# Editing an antibody Fv against a Cytophagales DUF7793 protein

The target was a DUF7793 domain-containing protein from Cytophagales. Its site was a mostly helical surface, bordered by a short strand and loops, and the binder was an antibody Fv.

Target sequence: MIRKQRETDKVKFRLGADKVLYIECAPNTIMTLQDGKESTKIGHELTEGKPHPLLCDLTNVVKMTQECRQHFAGPEHAEIFNKCALIITSPISRIIGNFFLGANKPLKPTKLFTSREAGLKWLKEK

Starting Fv: VH: EVTLKESGPALVKPTQTLTLTCTFSGFSLSTDDVGVGWIRQPPGKALEWLANIWYNDVKRYNPSLKNRLTISKDTSKNQVVLTMTNMDPVDTATYYCAREIYLIIDVWGQGTMVTVSS VL: DIQMTQSPSSLSASVGDRVTITCLASEDISGMLAWYQQKPGKAPKLLIYAASLLESGVPSRFSGSGSGTDYTLTISSLQPEDFATYYCQQSLGGLATFGGGTKVEIK

The two are predicted to dock like this:
Amino acid sequence: MIRKQRETDKVKFRLGADKVLYIECAPNTIMTLQDGKESTKIGHELTEGKPHPLLCDLTNVVKMTQECRQHFAGPEHAEIFNKCALIITSPISRIIGNFFLGANKPLKPTKLFTSREAGLKWLKEK
Amino acid sequence: EVTLKESGPALVKPTQTLTLTCTFSGFSLSTDDVGVGWIRQPPGKALEWLANIWYNDVKRYNPSLKNRLTISKDTSKNQVVLTMTNMDPVDTATYYCAREIYLIIDVWGQGTMVTVSS
Amino acid sequence: DIQMTQSPSSLSASVGDRVTITCLASEDISGMLAWYQQKPGKAPKLLIYAASLLESGVPSRFSGSGSGTDYTLTISSLQPEDFATYYCQQSLGGLATFGGGTKVEIK
Repeated sequence: MIRKQRETDKVKFRLGADKVLYIECAPNTIMTLQDGKESTKIGHELTEGKPHPLLCDLTNVVKMTQECRQHFAGPEHAEIFNKCALIITSPISRIIGNFFLGANKPLKPTKLFTSREAGLKWLKEK
Repeated sequence: EVTLKESGPALVKPTQTLTLTCTFSGFSLSTDDVGVGWIRQPPGKALEWLANIWYNDVKRYNPSLKNRLTISKDTSKNQVVLTMTNMDPVDTATYYCAREIYLIIDVWGQGTMVTVSS
Repeated sequence: DIQMTQSPSSLSASVGDRVTITCLASEDISGMLAWYQQKPGKAPKLLIYAASLLESGVPSRFSGSGSGTDYTLTISSLQPEDFATYYCQQSLGGLATFGGGTKVEIK
């Protein structure tokens, strides 16, 4: 059940009845710093400033700029979530996702998954 | 062009502390999303990853060696320094520094041989 | 800690042979695997990253595949310059672990 949603030309956001914020991208998306800042703003609006479990599907992202990666790893973006599952099913999404675990030491609990089901199960664990 | 070069002593006595310096060019640990790592290889044996340090000062250490290793950077000099305490003859190896990008090791230095003996 | 088991430890092959090298990870590494080639007296050279992506300048006879815990490097038609030692390396979560290496020797 979807409680709230937003969509840009690149990114679809939905807040489920399970209180998980779901984020996925249009096919062949390139994420820039501006896209990252806009995504964080939309996340704040949908969650009304209360951190939520985040399921972020990177499958359709083919590039994320350095500035965008630094933004998503930063404290401003970390305010919208308490736990993050990154879905990484393509070779490029694996590289992008692993950046957040290795080079950036996540500010909040964050794990990589190859399926939405596994990621969602982990997000719902205590 | 990205290059890295290791420098330090070729001979260290048992129990001494080894200090190795990696001097690099063609990238920056202050402005690029990259890291520098250290890998060693005993003669005739497999590669062993030791440690890395990232542009944002995040550090990772091989868990079996972490009590002996310290890594640091001087971004103004384009240098990364590895210190390894309590050297032993089994630590005799070629030591490489290398650039890490996207958590893979894409450019390697030529290596420096360190022998630990009396 | 993630353990990498690489096999075989050595093999003998002739020019033109198809060569297959495997790595098994002790847990799911989600394709965070690289392959390196090392010739005697030289530093290793990156061949493949993210399990299947060819590094720039690497000949197309090299390919990588696999997922989860099981990964494979294939050389479709071995050339004289391919006699070397090959290493896999996992990088999940910013820690690196190498396999034990596979020495490919001329038959």

Numbering runs sequentially along each chain, with no antibody scheme. The site centred on the target's helical stretch from Pro91 to Asn104, flanked by Gln66 and Arg69 near VH and by Ile88, Leu112, Phe113 and Thr114 near VL. All structures and outcomes here were computed, and none was confirmed by experiment. Each step edited the running best and was compared with it.

## Step 1: VH N56I

VH Asn56 in CDR-H2, which hydrogen-bonded to the backbone of target Ala103, became isoleucine. Predicted binding was greatly reduced, and the starting Fv remained the running best. The variant could not be placed reliably on the target. An isoleucine side chain cannot form hydrogen bonds, so the loss of that backbone link was a likely cause.

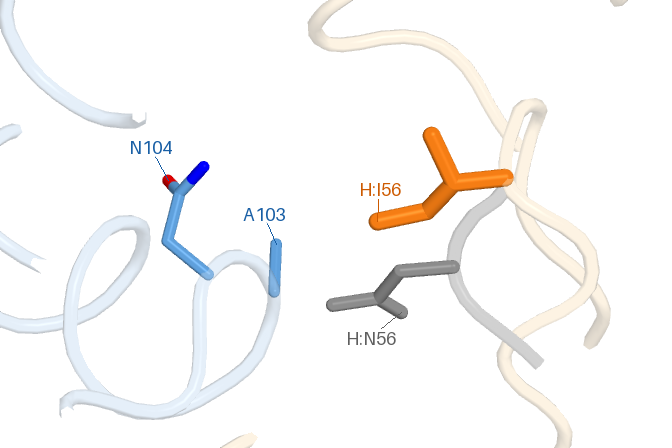
VH N56I beside target Ala103 and Asn104, with the old side chain gray, the new one orange and target residues blue. Only one of the repeated predictions is pictured each time, with dashes for its possible hydrogen bonds; some don't hold up in repeat predictions, and the text doesn't count them.

## Step 2: VL S30V

In CDR-L1, valine replaced VL Ser30, which only grazed target Ile88, Arg94 and Thr114. The variant came out ahead in the prediction and became the running best. Val30 rested against target Ile88, Leu112 and Thr114, suggesting that this largely nonpolar patch suited two methyl groups better than a hydroxyl.

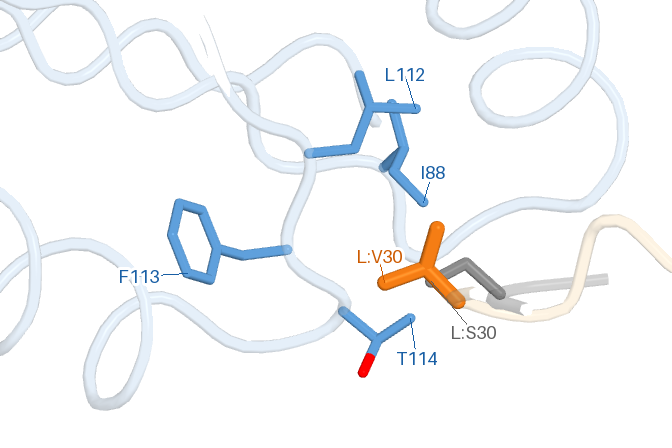
VL S30V with target Ile88, Leu112, Phe113 and Thr114.

## Step 3: VL A50I

VL Ala50 in CDR-L2 lay against target Ile95 and was enlarged to isoleucine. Predicted affinity increased, and the edit was carried forward.

Ile50 reached both Arg94 and Ile95 of the target. Elsewhere, VH Tyr55 gained a hydrogen bond to target Gln66, while VL Tyr49 and Leu53 lost their contacts with target Ile95 and Pro91, respectively. The larger side chain probably covered enough of the helix to outweigh those losses.

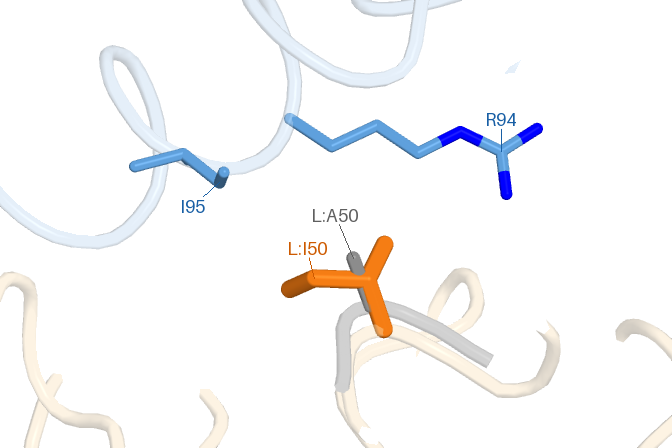
VL A50I with target Arg94 and Ile95.

## Step 4: VL V30S

VL Val30, by now in contact with target Leu112, Phe113 and Thr114, was returned to serine. Predicted affinity decreased sharply, so valine stayed.

Ser30 hydrogen-bonded to the backbone of target Leu112, but the packing was gone, as was the bond from VH Tyr55 to target Gln66. A hydroxyl must give up bonds to water to make such a link, which may be why it was a poor trade for nonpolar contact.

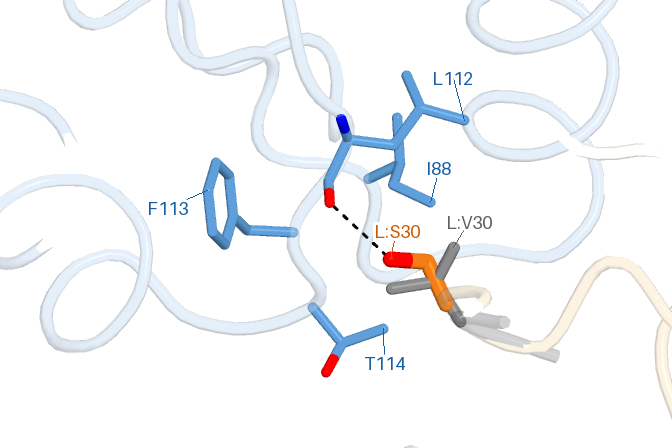
VL V30S with target Ile88, Leu112, Phe113 and Thr114.

## Step 5: VH Y55R and VL G93P/G94P

Arginine replaced VH Tyr55, which hydrogen-bonded to target Gln66 and Arg69 and leaned on Gln66 and Phe99. In CDR-L3, prolines replaced VL Gly93, whose backbone bonded to target Asn98, and VL Gly94, which brushed target Asn98 and Gly102.

This combination came out far behind in the prediction and was dropped. No dependable binding arrangement emerged. Arginine may have been repelled by target Arg69, and proline, which is rigid and lacks a backbone NH, may have distorted the loop. The effects could not be separated.

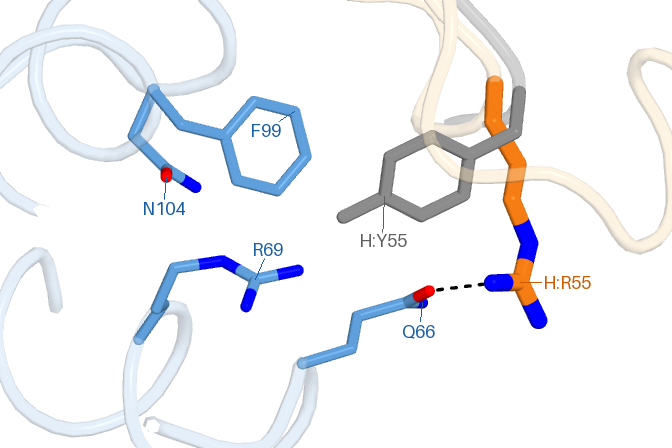
VH Y55R with target Gln66, Arg69, Phe99 and Asn104.

## Step 6: VH D33E/V58I and VL G31N

VH Asp33 in CDR-H1, then in light contact with target Arg69 and Phe99, became glutamate. VH Val58, which sat against target Ala103 and Lys105, became isoleucine. VL Gly31, just within reach of target Arg94, became asparagine.

Predicted binding was strongly reduced, and none of the edits was kept. The variant's position on the target was too uncertain for contacts to explain the result. Each edit added bulk, so crowding was one possibility.

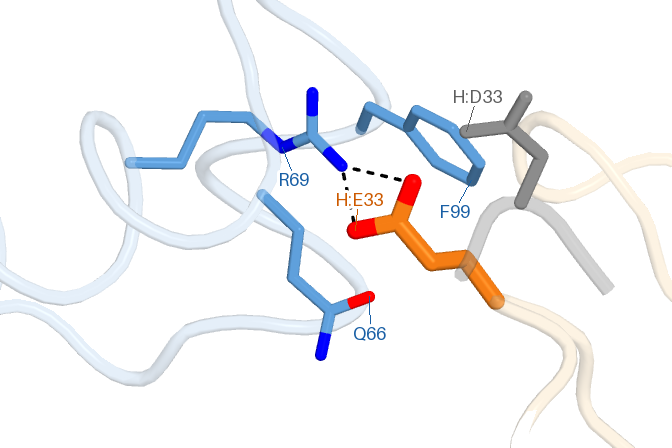
VH D33E with target Gln66, Arg69 and Phe99.

## Step 7: VH D32N/L103W and VL G94L

VH Asp32, touching target Gln66, became asparagine. VH Leu103 in CDR-H3, set against target Asn98 and Phe99, became tryptophan. VL Gly94, which skimmed target Asn98 and Gly102, became leucine. Predicted affinity decreased, and the running best stood.

Asn32 still touched target Gln66, Trp103 met target Ile95 and Asn98, and Leu94 reached target Phe99, Gly102 and Ala103. However, VH Trp54, Tyr55 and Arg60 lost contacts with target Ala103, Arg69 and Gly102, respectively. The added bulk may have displaced CDR-H2, though no single edit could be blamed.

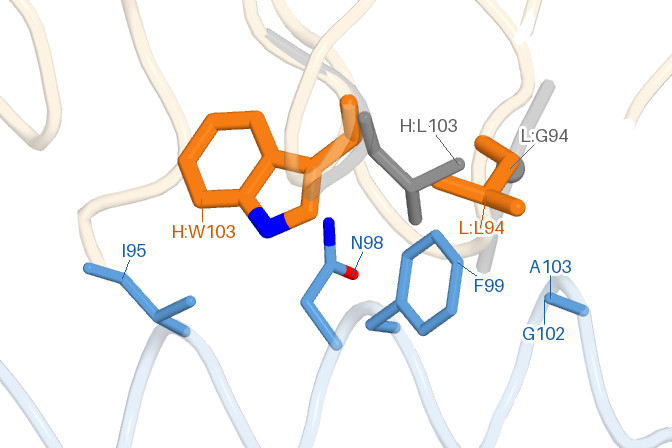
VH L103W and VL G94L with target Ile95, Asn98, Phe99, Gly102 and Ala103.

## Step 8: VL I50Q

Glutamine took the place of VL Ile50, which covered target Arg94 and Ile95. The variant came out behind in the prediction, so isoleucine was retained. Gln50 kept contact with target Ile95 and hydrogen-bonded to the backbone of Pro91, but no longer lay against Arg94. As at VL position 30, a polar bond apparently did not make up for lost hydrophobic packing.

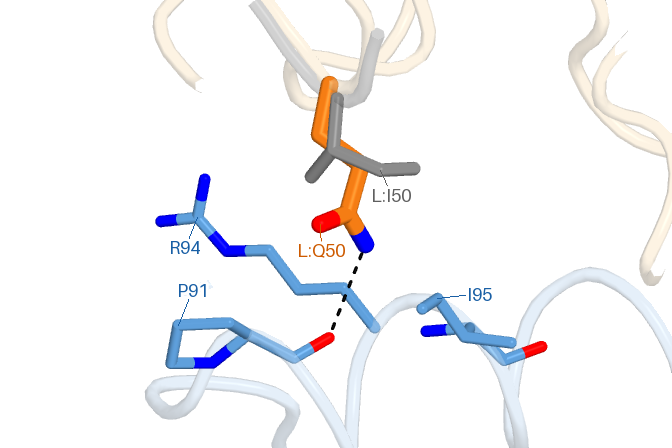
VL I50Q with target Pro91, Arg94 and Ile95.

## Step 9: VH E100A/L103M and VL A96M

VH Leu103, still against target Asn98 and Phe99, became methionine. VH Glu100 in CDR-H3 became alanine and VL Ala96 in CDR-L3 became methionine; neither had been in consistent contact with the target. Predicted binding was improved, and all three edits entered the running best.

Met103 lay along target Phe99, Gly102 and Ala103, while Ala100 and Met96 made no lasting target contact. VH Tyr55 gained a hydrogen bond to target Asn104, and VH Arg60 lost its packing against target Gly102. Flexible, unbranched methionine may have followed the helix more closely, but the other two edits could also have helped by reshaping the loops.

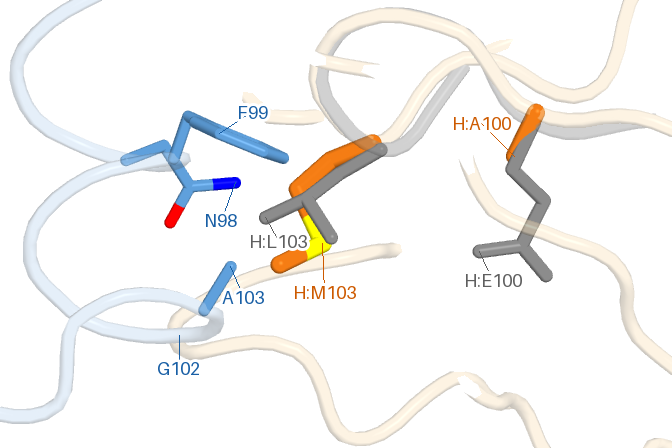
VH E100A/L103M with target Asn98, Phe99, Gly102 and Ala103.

## Step 10: VH Y102L and VL L92E/G93N

VH Tyr102 in CDR-H3, pressed against target Ile95 and Phe99, became leucine. VL Leu92, in marginal contact with target Asn98 and Leu112, became glutamate. VL Gly93, whose backbone bonded to target Asn98, became asparagine.

Predicted affinity decreased steeply, and the set was discarded. There was no trustworthy model of the complex. Lost aromatic surface, a charge near target Leu112 and a less flexible CDR-L3 were all plausible causes.

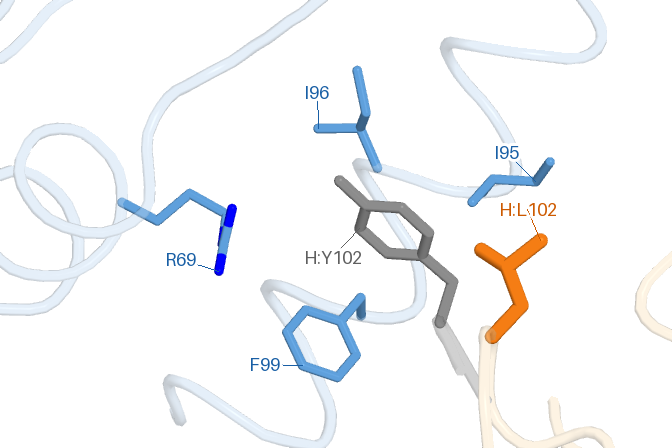
VH Y102L, overlaid on the earlier design's pose, with target Arg69, Ile95, Ile96 and Phe99.

## Step 11: VH V58W

Tryptophan replaced VH Val58 in CDR-H2, where valine contacted target Ala103 and Lys105. The design came out far behind in the prediction, and valine stayed.

Trp58 met target Ala103 and Asn104, and contacts appeared between VH Ile104 and target Ile95 and between VL Leu53 and target Pro91. Meanwhile, VH Asp33 and Trp54 came away from target Phe99 and Ala103, respectively, and VH Tyr55 lost its bond to target Asn104. Such scattered changes suggested that the large ring had shifted the whole Fv.

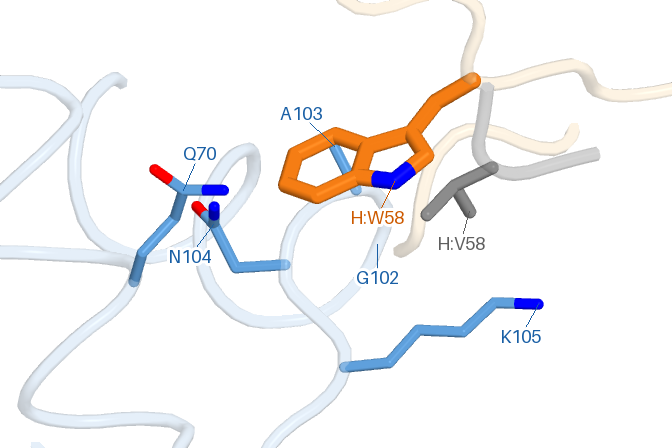
VH V58W with target Gln70, Gly102, Ala103, Asn104 and Lys105.

## Step 12: VH M103P

VH Met103, spanning target Phe99, Gly102 and Ala103, became proline. Predicted binding was reduced by a wide margin, so methionine was kept. Pro103 made only faint contact with target Ile95 and Asn98. Its short ring probably could not fill the vacated space and may also have bent CDR-H3.

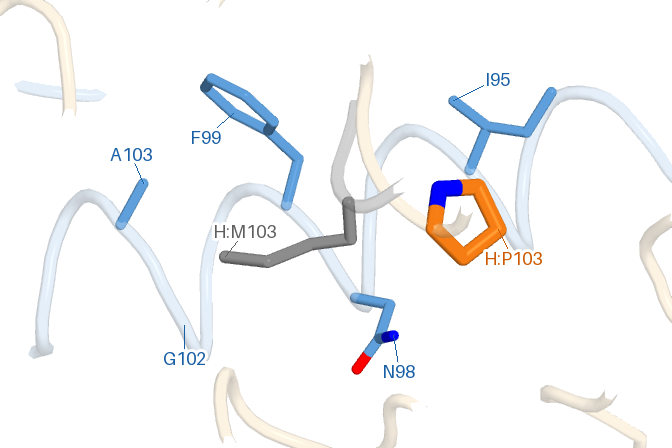
VH M103P with target Ile95, Asn98, Phe99, Gly102 and Ala103.

## Step 13: VH D33Y

VH Asp33, which at this point formed a salt bridge with target Arg69 and touched Phe99, became tyrosine. Predicted binding was essentially unchanged, and the running best kept aspartate.

Tyr33 hydrogen-bonded to target Arg69 and the backbone of Met64, and rested on Arg69 and Phe99. These contacts seemingly offset the loss of both the salt bridge and the bond from VH Tyr55 to target Asn104. This tolerance also argued against size alone at position 33 explaining step 6.

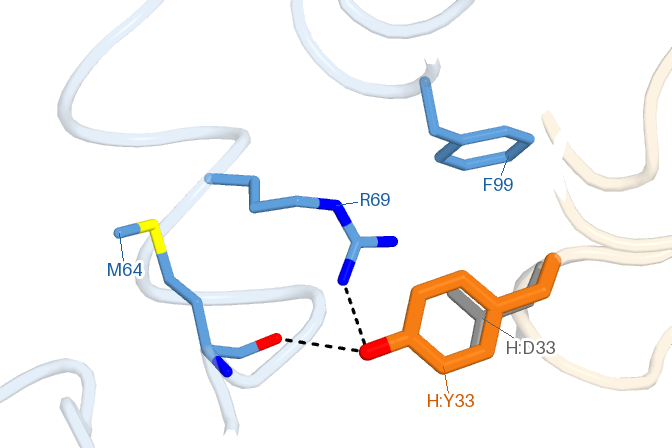
VH D33Y with target Met64, Arg69 and Phe99.

## Step 14: VL I50A

VL Ile50, now against target Pro91 and Ile95, was returned to alanine. Predicted affinity decreased, and isoleucine remained. Ala50 reached only target Ile95. VL Tyr49 regained contact with that residue, but VL Val30 lost target Phe113. In line with step 3, alanine appeared too small to cover this part of the helix.

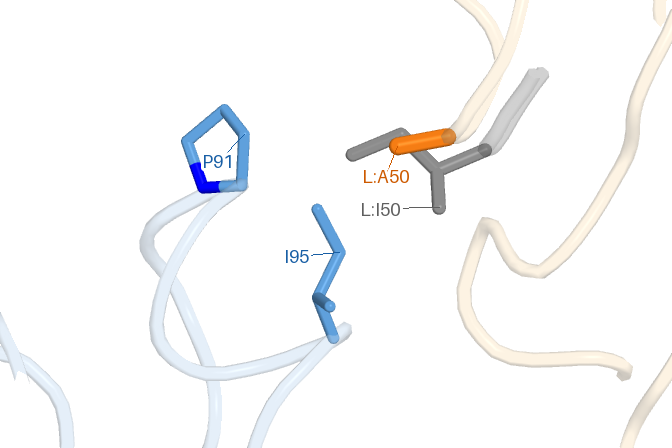
VL I50A with target Pro91 and Ile95.

## The resulting design

The overall best was the step 9 design, carrying VH E100A/L103M and VL S30V/A50I/A96M. It came out far ahead of the starting Fv in the prediction, and its interface was modelled with confidence.

Final Fv: VH: EVTLKESGPALVKPTQTLTLTCTFSGFSLSTDDVGVGWIRQPPGKALEWLANIWYNDVKRYNPSLKNRLTISKDTSKNQVVLTMTNMDPVDTATYYCARAIYMIIDVWGQGTMVTVSS VL: DIQMTQSPSSLSASVGDRVTITCLASEDIVGMLAWYQQKPGKAPKLLIYIASLLESGVPSRFSGSGSGTDYTLTISSLQPEDFATYYCQQSLGGLMTFGGGTKVEIK

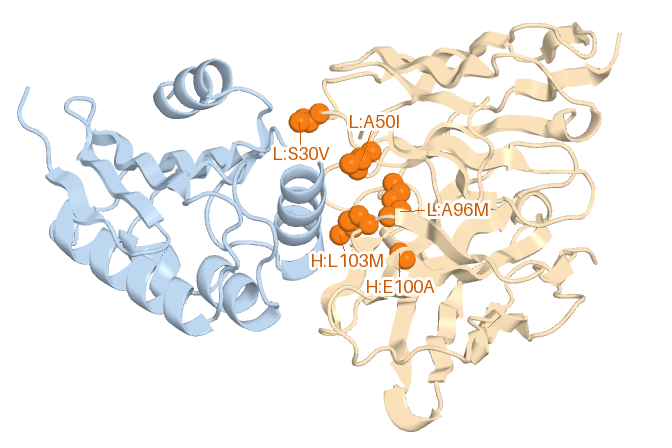
The final complex, with the target pale blue, the binder pale orange and side chains that differ from the start as orange spheres.

## What this target wants from a binder

The predictions most clearly favored branched hydrophobic side chains at two VL positions: Val30 against target Ile88, Leu112 and Phe113, and Ile50 against target Pro91 and Ile95. Both were supported by a single edit and its reversal.

At the centre, the favored design covered target Ile95 and Phe99 with aromatic VH Tyr102, and target Phe99, Gly102 and Ala103 with flexible VH Met103. The methionine's benefit was seen only alongside VH E100A and VL A96M.

Polar contacts surrounded that core. VH Asn56 bonded to the backbone of target Ala103, and VH Tyr55 to target Gln66, Arg69 and Asn104. The backbones of VL Ser91 and Gly93 held target Asn98. Of these residues, only Asn56 was tested alone. VH Asp32 and Asp33 paired with target Arg69, although tyrosine served about equally well at position 33.

The predictions disfavored serine at VL 30, alanine or glutamine at VL 50, isoleucine at VH 56, tryptophan at VH 58 and proline at VH 103. Replacing the CDR-L3 glycines also fared poorly, though always in combination with other edits. Overall, they favored adding moderate nonpolar bulk where packing was sparse while preserving the existing hydrogen bonds.